Designing a minibinder against a Clp R domain-containing protein

The target is a Clp R domain-containing protein from Chloroflexota.

Target sequence: MGGKFDKFNEYARRVLAYATEEAYRFNHNYIGTEHILLGLMRVSDSTAARALANLRVELDKVYHAVEFIIGRGQKLVVGDIGLTPRSKKSIELAIDEARKLNHHYIGTEHLLLGLMREGEGIAAGILFSLGISLERVRNEVMKLIKETSQNE

Starting binder sequence: MLEELEELAKKLEKKLAKYKKINRKLRALFEDFEDAYPTNEYIRKVAKDFFLFSKVEELIEELKKQ

Here is the predicted structure of the unmutated complex.
Amino acid sequence: MGGKFDKFNEYARRVLAYATEEAYRFNHNYIGTEHILLGLMRVSDSTAARALANLRVELDKVYHAVEFIIGRGQKLVVGDIGLTPRSKKSIELAIDEARKLNHHYIGTEHLLLGLMREGEGIAAGILFSLGISLERVRNEVMKLIKETSQNE
Amino acid sequence: MLEELEELAKKLEKKLAKYKKINRKLRALFEDFEDAYPTNEYIRKVAKDFFLFSKVEELIEELKKQ
């Protein structure tokens, strides 16, 4: 697990740590795309969180939507938990996004794009319901990346 | 206006109660809830109605403050 994420930057690793925490908080014995989304938004100073904020996505509303849609587990989860197949696919797509941008790291912006590219999970469904498309996310992410690089 | 918003809220509340019951049954059937949950189409529908209800409730509260 740890070696899989060697190229992930500090923000992205924090996102994955928070996603794990959210899964435990929900008493879910798995880490789904919904938990990754909540993790992305908890790292509020990251590119992904800023992109979502600029698109007017609010953490508290997303959290309550997740809770409403999938509910909490009945039993306290003990022991290690793992990524669902859909979460793994989302991460694979995030790696592909970083490669396409010729980035030598995996950041929160790539994780967000990966979730949206996968497109079928609870995270994507929630964002799509808010009118947020892959195209809108990509445009906002690219804008924010450009703004950072213009700090010359 | 306010009357129409309250009627919409009642309709949405009924839908949300129905979704909640369905989601509880699904959760009970899938103890290890690993992406086997309903299609993206279902998730979008539920989330959309949830967000719309929340917005309508906010508008009702705002109008009642006047």

All structures and binding changes described here are a computer model's predictions, not experimental observations.

Problem: What does F to I at position 33, in the binder's loop, do to the starting design?

Solution: It is predicted to be very damaging. F33 rests against target I70, whereas the variant cannot be placed reliably on the target. Isoleucine is also hydrophobic, so its branched shape may be the difficulty. The starting design remains the parent, the design that new substitutions build on.

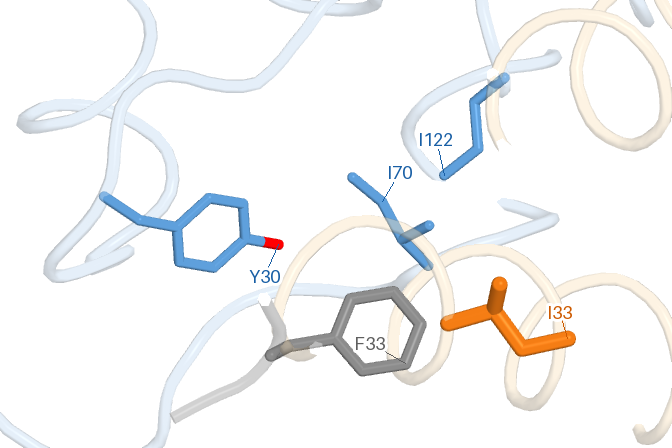
F to I at position 33, overlaid on the parent's pose, with the old side chain gray, the new one orange, and target Y30, I70 and I122 blue. These views use one predicted model apiece and draw its polar contacts as dashes; a bond that most other predictions lack is treated as absent in the text.

Problem: How does F to P at position 33 fare?

Solution: It is expected to enhance affinity, and this variant becomes the parent. Proline lies against target Y30 instead of I70. Binder E34 gains hydrogen bonds to target T84 and the R86 backbone, and binder R27 gains one to the backbone of target I70. Proline restricts backbone rotation and may hold the loop in a useful shape.

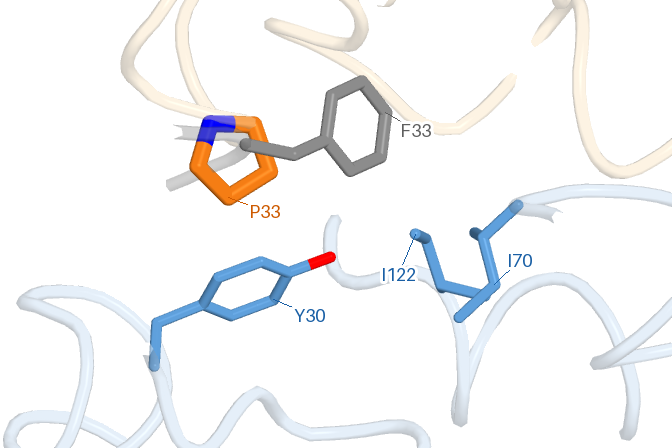
F to P at position 33, with target Y30, I70 and I122.

Problem: What follows from two loop substitutions, D to V at position 35 and T to I at position 39?

Solution: Computed binding goes down, so the parent stays. Position 35 has no stable contact before or after, and position 39 loses only a faint touch on target E120. However, the binder shifts: its F30 settles onto target I69, I70 and I122, while its P33 and E34 leave target Y30 and T84. The cost therefore seems indirect.

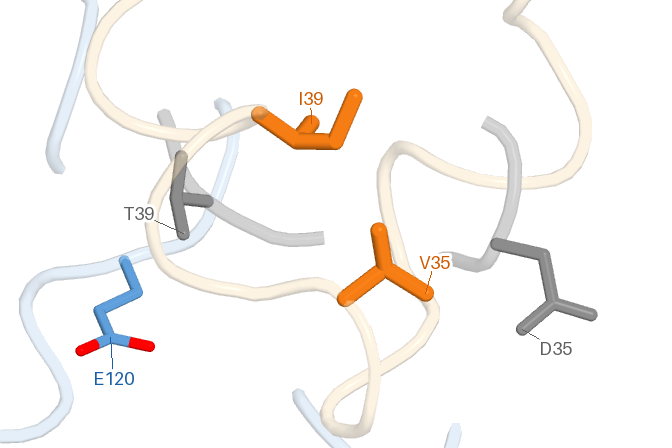
D to V at position 35 and T to I at position 39, with target E120.

Problem: What is the effect of P to L at position 33?

Solution: It is predicted to be strongly deleterious and is dropped. Where proline meets target Y30, leucine yields no dependable binding arrangement, consistent with a loop that benefits from proline's constraint.

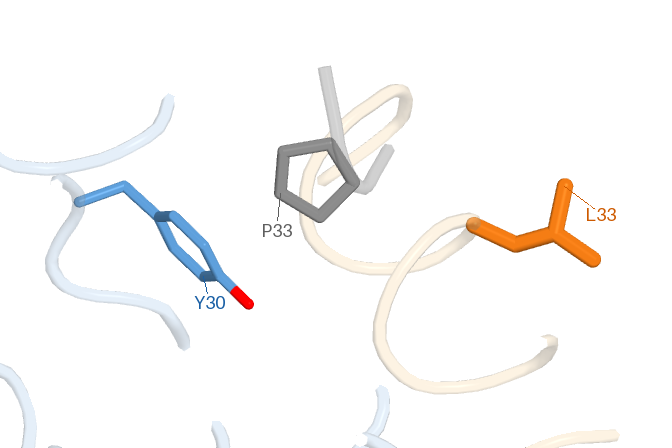
P to L at position 33, overlaid on the parent's pose beside target Y30.

Problem: In the binder's second helix, what does F to N at position 51 do?

Solution: Computed binding falls sharply, and F51 is retained. Its ring lies against target K61, A65, I126 and L130, whereas asparagine offers only a hydrogen bond to target S129. Binder P38 and N40 also lose hydrogen bonds, though binder E34 and Y37 gain contacts. A small polar group probably cannot replace a ring covering this largely hydrophobic patch.

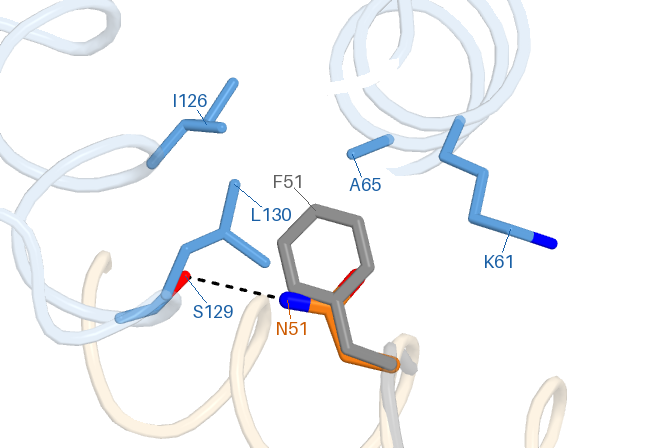
F to N at position 51, with target K61, A65, I126, S129 and L130.

Problem: How does the loop respond to E to D at position 34?

Solution: The substitution is predicted to be neutral, and the parent is unchanged. The shorter acid loses target T84 but keeps the hydrogen bond to the R86 backbone and adds a salt bridge with that arginine. These changes may roughly cancel.

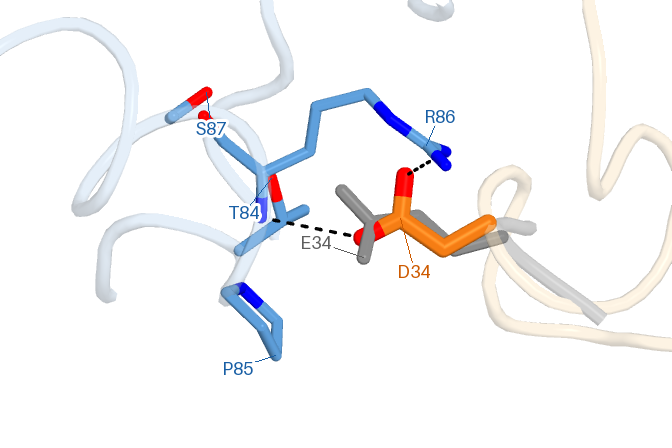
E to D at position 34, with target T84, P85, R86 and S87.

Problem: What comes of K to G at position 20, in the first helix, with R to Y at position 44, in the second?

Solution: The pair underperforms in silico and is set aside. Glycine gives up most of lysine's contact with target F68 and may loosen the helix. Tyrosine keeps arginine's contact with target F128 but trades G125 for S129, and binder P38 and N40 lose hydrogen bonds. Either substitution could be responsible.

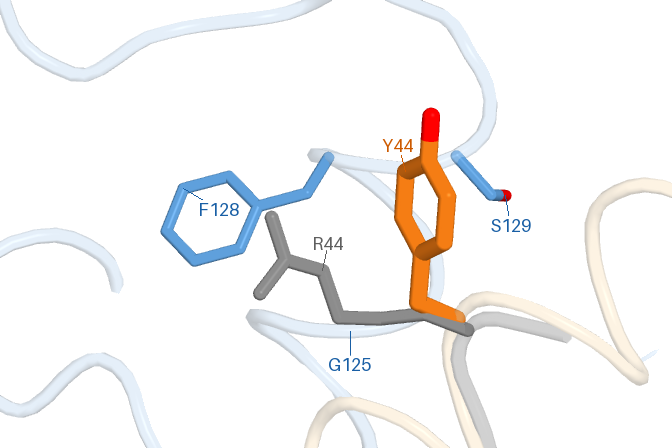
R to Y at position 44, with target G125, F128 and S129.

Problem: What does adding a hydroxyl, through F to Y at position 50 in the second helix, do?

Solution: It is expected to reduce affinity, so F50 stays. Both rings touch target H64, A65 and F68, leaving the result unexplained by contacts. One possibility is that the hydroxyl sheds water without finding a hydrogen-bond partner.

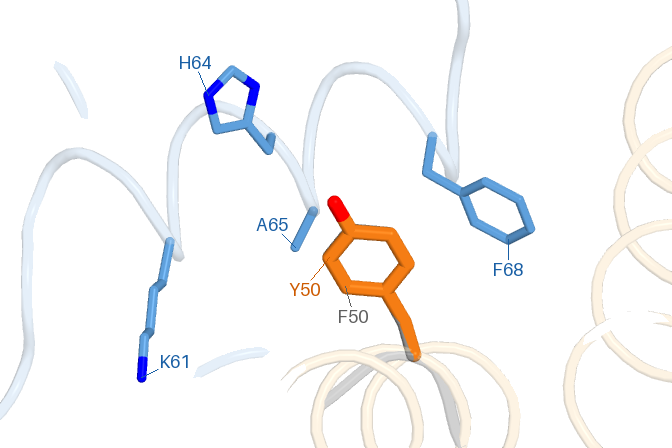
F to Y at position 50, with target K61, H64, A65 and F68.

Problem: How does R to M at position 27, in the first helix, fare with D to V at position 35?

Solution: The combination is predicted to be advantageous, and both substitutions join P33 in the new parent. Methionine loses arginine's hydrogen bond to the backbone of target I70 but still lies against that residue, a reasonable nonpolar pairing. Binder R24 now bonds to the backbones of target E67 and F68, and binder P33 also reaches target I122, while binder N40 loses a backbone bond with target E120. Position 35 still has no steady partner, but this trial cannot assign credit to either substitution.

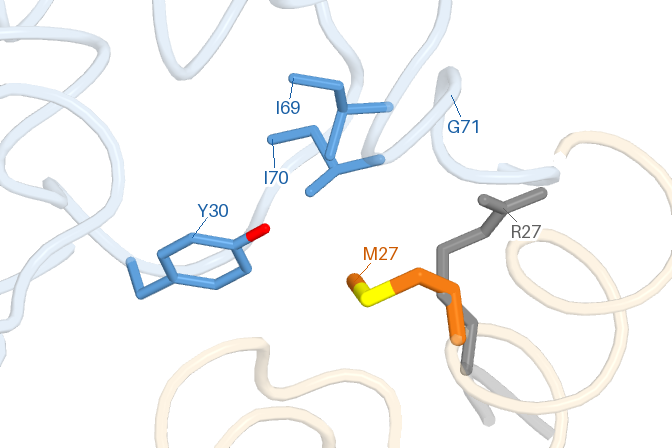
R to M at position 27, with target Y30, I69, I70 and G71.

Problem: What happens with V to W at position 46 and E to Y at position 58, both in the second helix?

Solution: Computed binding drops steeply, and neither is kept. Valine's contact with target F68 and glutamate's salt bridge with target K61 disappear, and neither new ring finds a lasting partner. Binder M27 and P33 also lose target I70 and I122, respectively. Excess bulk, lost charge or both may be the cause.

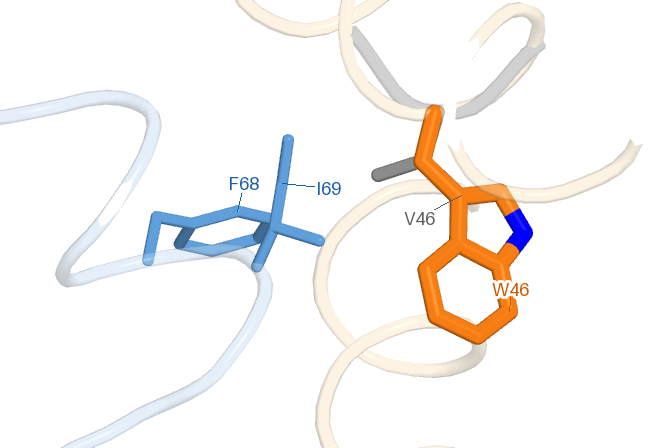
V to W at position 46, with target F68 and I69.

Problem: What about P to Y at position 33, with K to H at position 48 in the second helix?

Solution: This variant underperforms the parent in silico and is discarded. Tyrosine keeps target I122 and exchanges Y30 for I70, while binder E34 loses its packing on target T84 and its bond to the R86 backbone. Position 48 only grazes target S129 either way, so the loop change is the likelier, though unproven, cause.

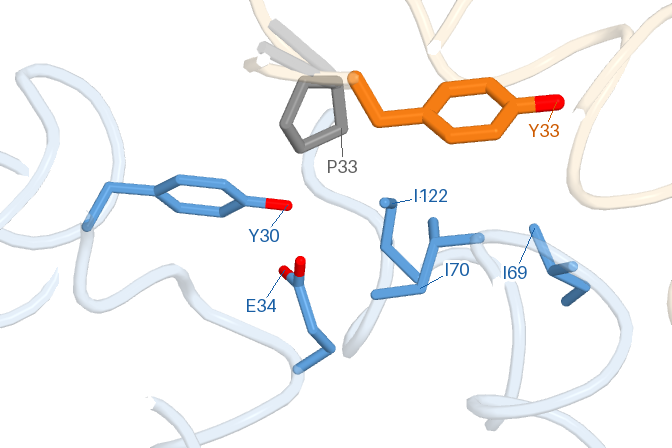
P to Y at position 33, with target Y30, E34, I69, I70 and I122.

Problem: With M27 and V35 in the binder, how does P to L at position 33 fare?

Solution: It is again predicted to be very damaging, and proline stays. Leucine touches target I69 instead of Y30 and I122, and binder E34 loses its hydrogen bonds to target T84 and R86. This suggests that proline helps position its neighbour.

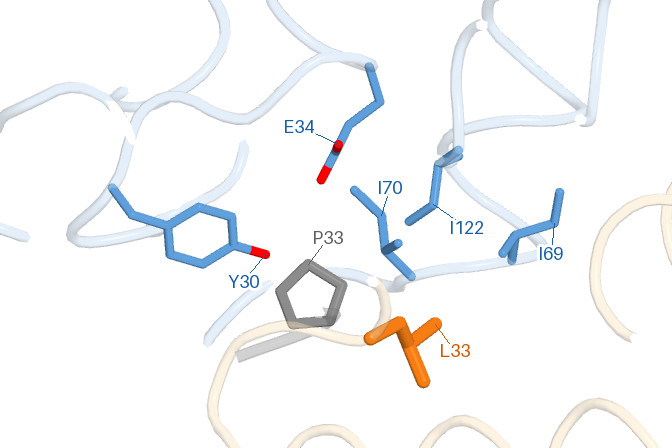
P to L at position 33, with target Y30, E34, I69, I70 and I122.

Problem: What results from N to M at position 23 and A to M at position 47, one in each helix?

Solution: The pair is predicted to be tolerated, with no clear gain, so the parent stands. M23 loses asparagine's hydrogen bond to the backbone of target I69 but touches both F68 and I69. M47 adds target A65 and I69 to alanine's contact with I126. Losses at binder Y19, P33 and N40 may offset the extra packing.

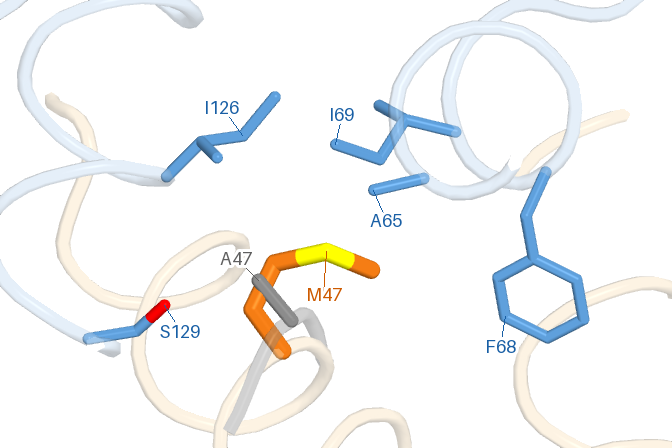
A to M at position 47, with target A65, F68, I69, I126 and S129.

Problem: How does P to D at position 38, in the loop, combine with I to W at position 43, in the second helix?

Solution: Computed binding is about unchanged, and neither is adopted. Aspartate loses proline's backbone hydrogen bond to target R86 and merely brushes R86 and E120. Tryptophan keeps isoleucine's contacts with target I69 and I122 and adds G121. Contacts elsewhere rearrange, with gains and losses apparently balancing.

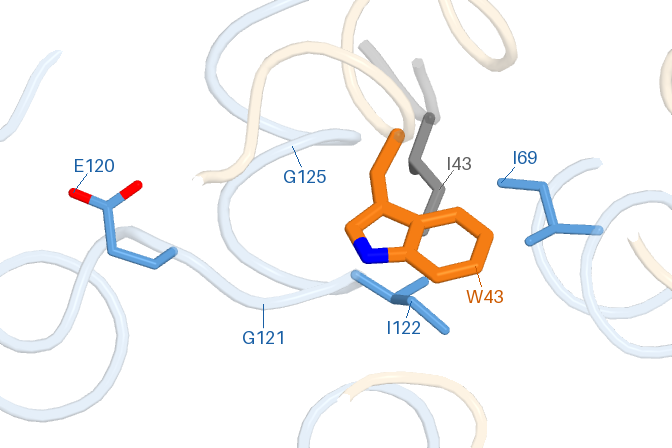
I to W at position 43, with target I69, E120, G121, I122 and G125.

Problem: What do M to K at position 27 and P to V at position 33 do together?

Solution: They are expected to reduce affinity greatly and are not kept. Lysine replaces packing against target I70 with a hydrogen bond to its backbone. Valine keeps target Y30 but loses I122, and binder R24 loses its bonds to target E67 and F68. The result fits the other proline replacements, although lysine may contribute.

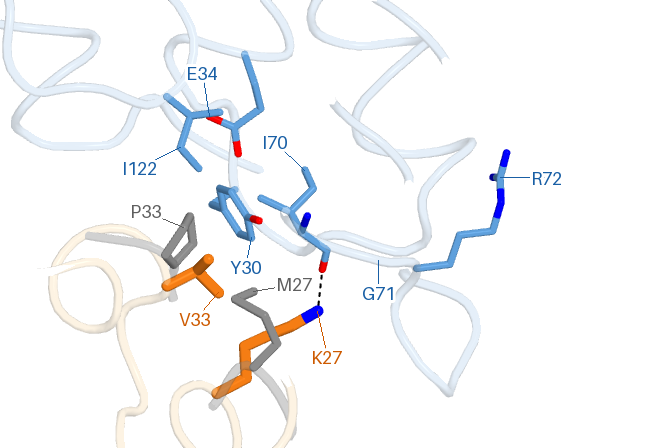
M to K at position 27 and P to V at position 33, with target Y30, E34, I70, G71, R72 and I122.

Problem: What happens when P to L at position 33 accompanies T to I at position 39?

Solution: The pair is predicted to be deleterious, so the parent stays. Leucine loses proline's contacts with target Y30 and I122, and binder R24 and E34 lose hydrogen bonds. Where threonine only skims target E120, I39 forms a backbone-to-backbone hydrogen bond with it and meets target G121 and I122. These contacts may explain why the penalty is smaller than with leucine alone.

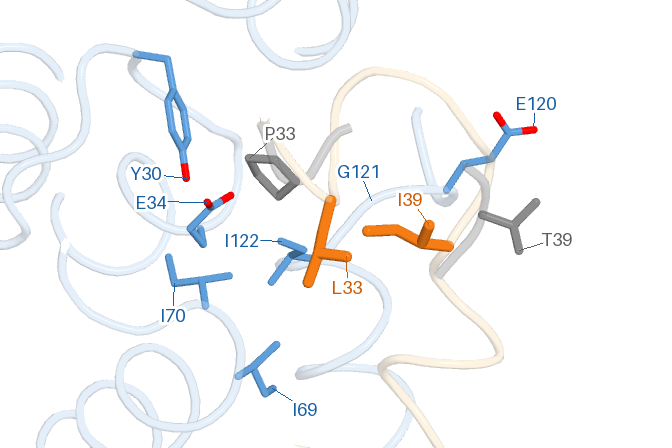
P to L at position 33 and T to I at position 39, with target Y30, E34, I69, I70, E120, G121 and I122.

The best design carries F to P at position 33, R to M at position 27 and D to V at position 35. It far outperforms the starting design in silico, and its interface is modelled with confidence.

Final binder sequence: MLEELEELAKKLEKKLAKYKKINRKLMALFEDPEVAYPTNEYIRKVAKDFFLFSKVEELIEELKKQ

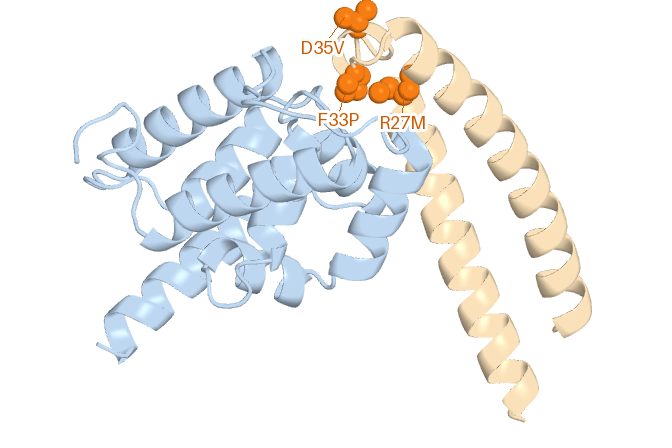
The final complex, with the target pale blue, the binder pale orange and the substituted side chains as orange spheres.

Against this target, the predictions favor nonpolar packing from the helices and a well-shaped loop between them. In the binder's second helix, they prefer phenylalanine at positions 50 and 51, covering the target surface around A65, F68, I126 and L130. Binder V46 and E58, which meet target F68 and K61, are best retained, while positions 43 and 47 accept larger hydrophobic residues in the pairs tried. In the first helix, binder L16, Y19 and K20 gather around target F68, binder N23 and R24 donate hydrogen bonds to the target backbone, and binder M27 lies on target I70.

In the loop, the predictions favor proline at position 33 against target Y30 and I122, with either acid at position 34 beside target R86. They disfavor branched aliphatic residues at position 33, a hydroxyl on the ring at 50, a small polar residue at 51, and large aromatics placed together at 46 and 58.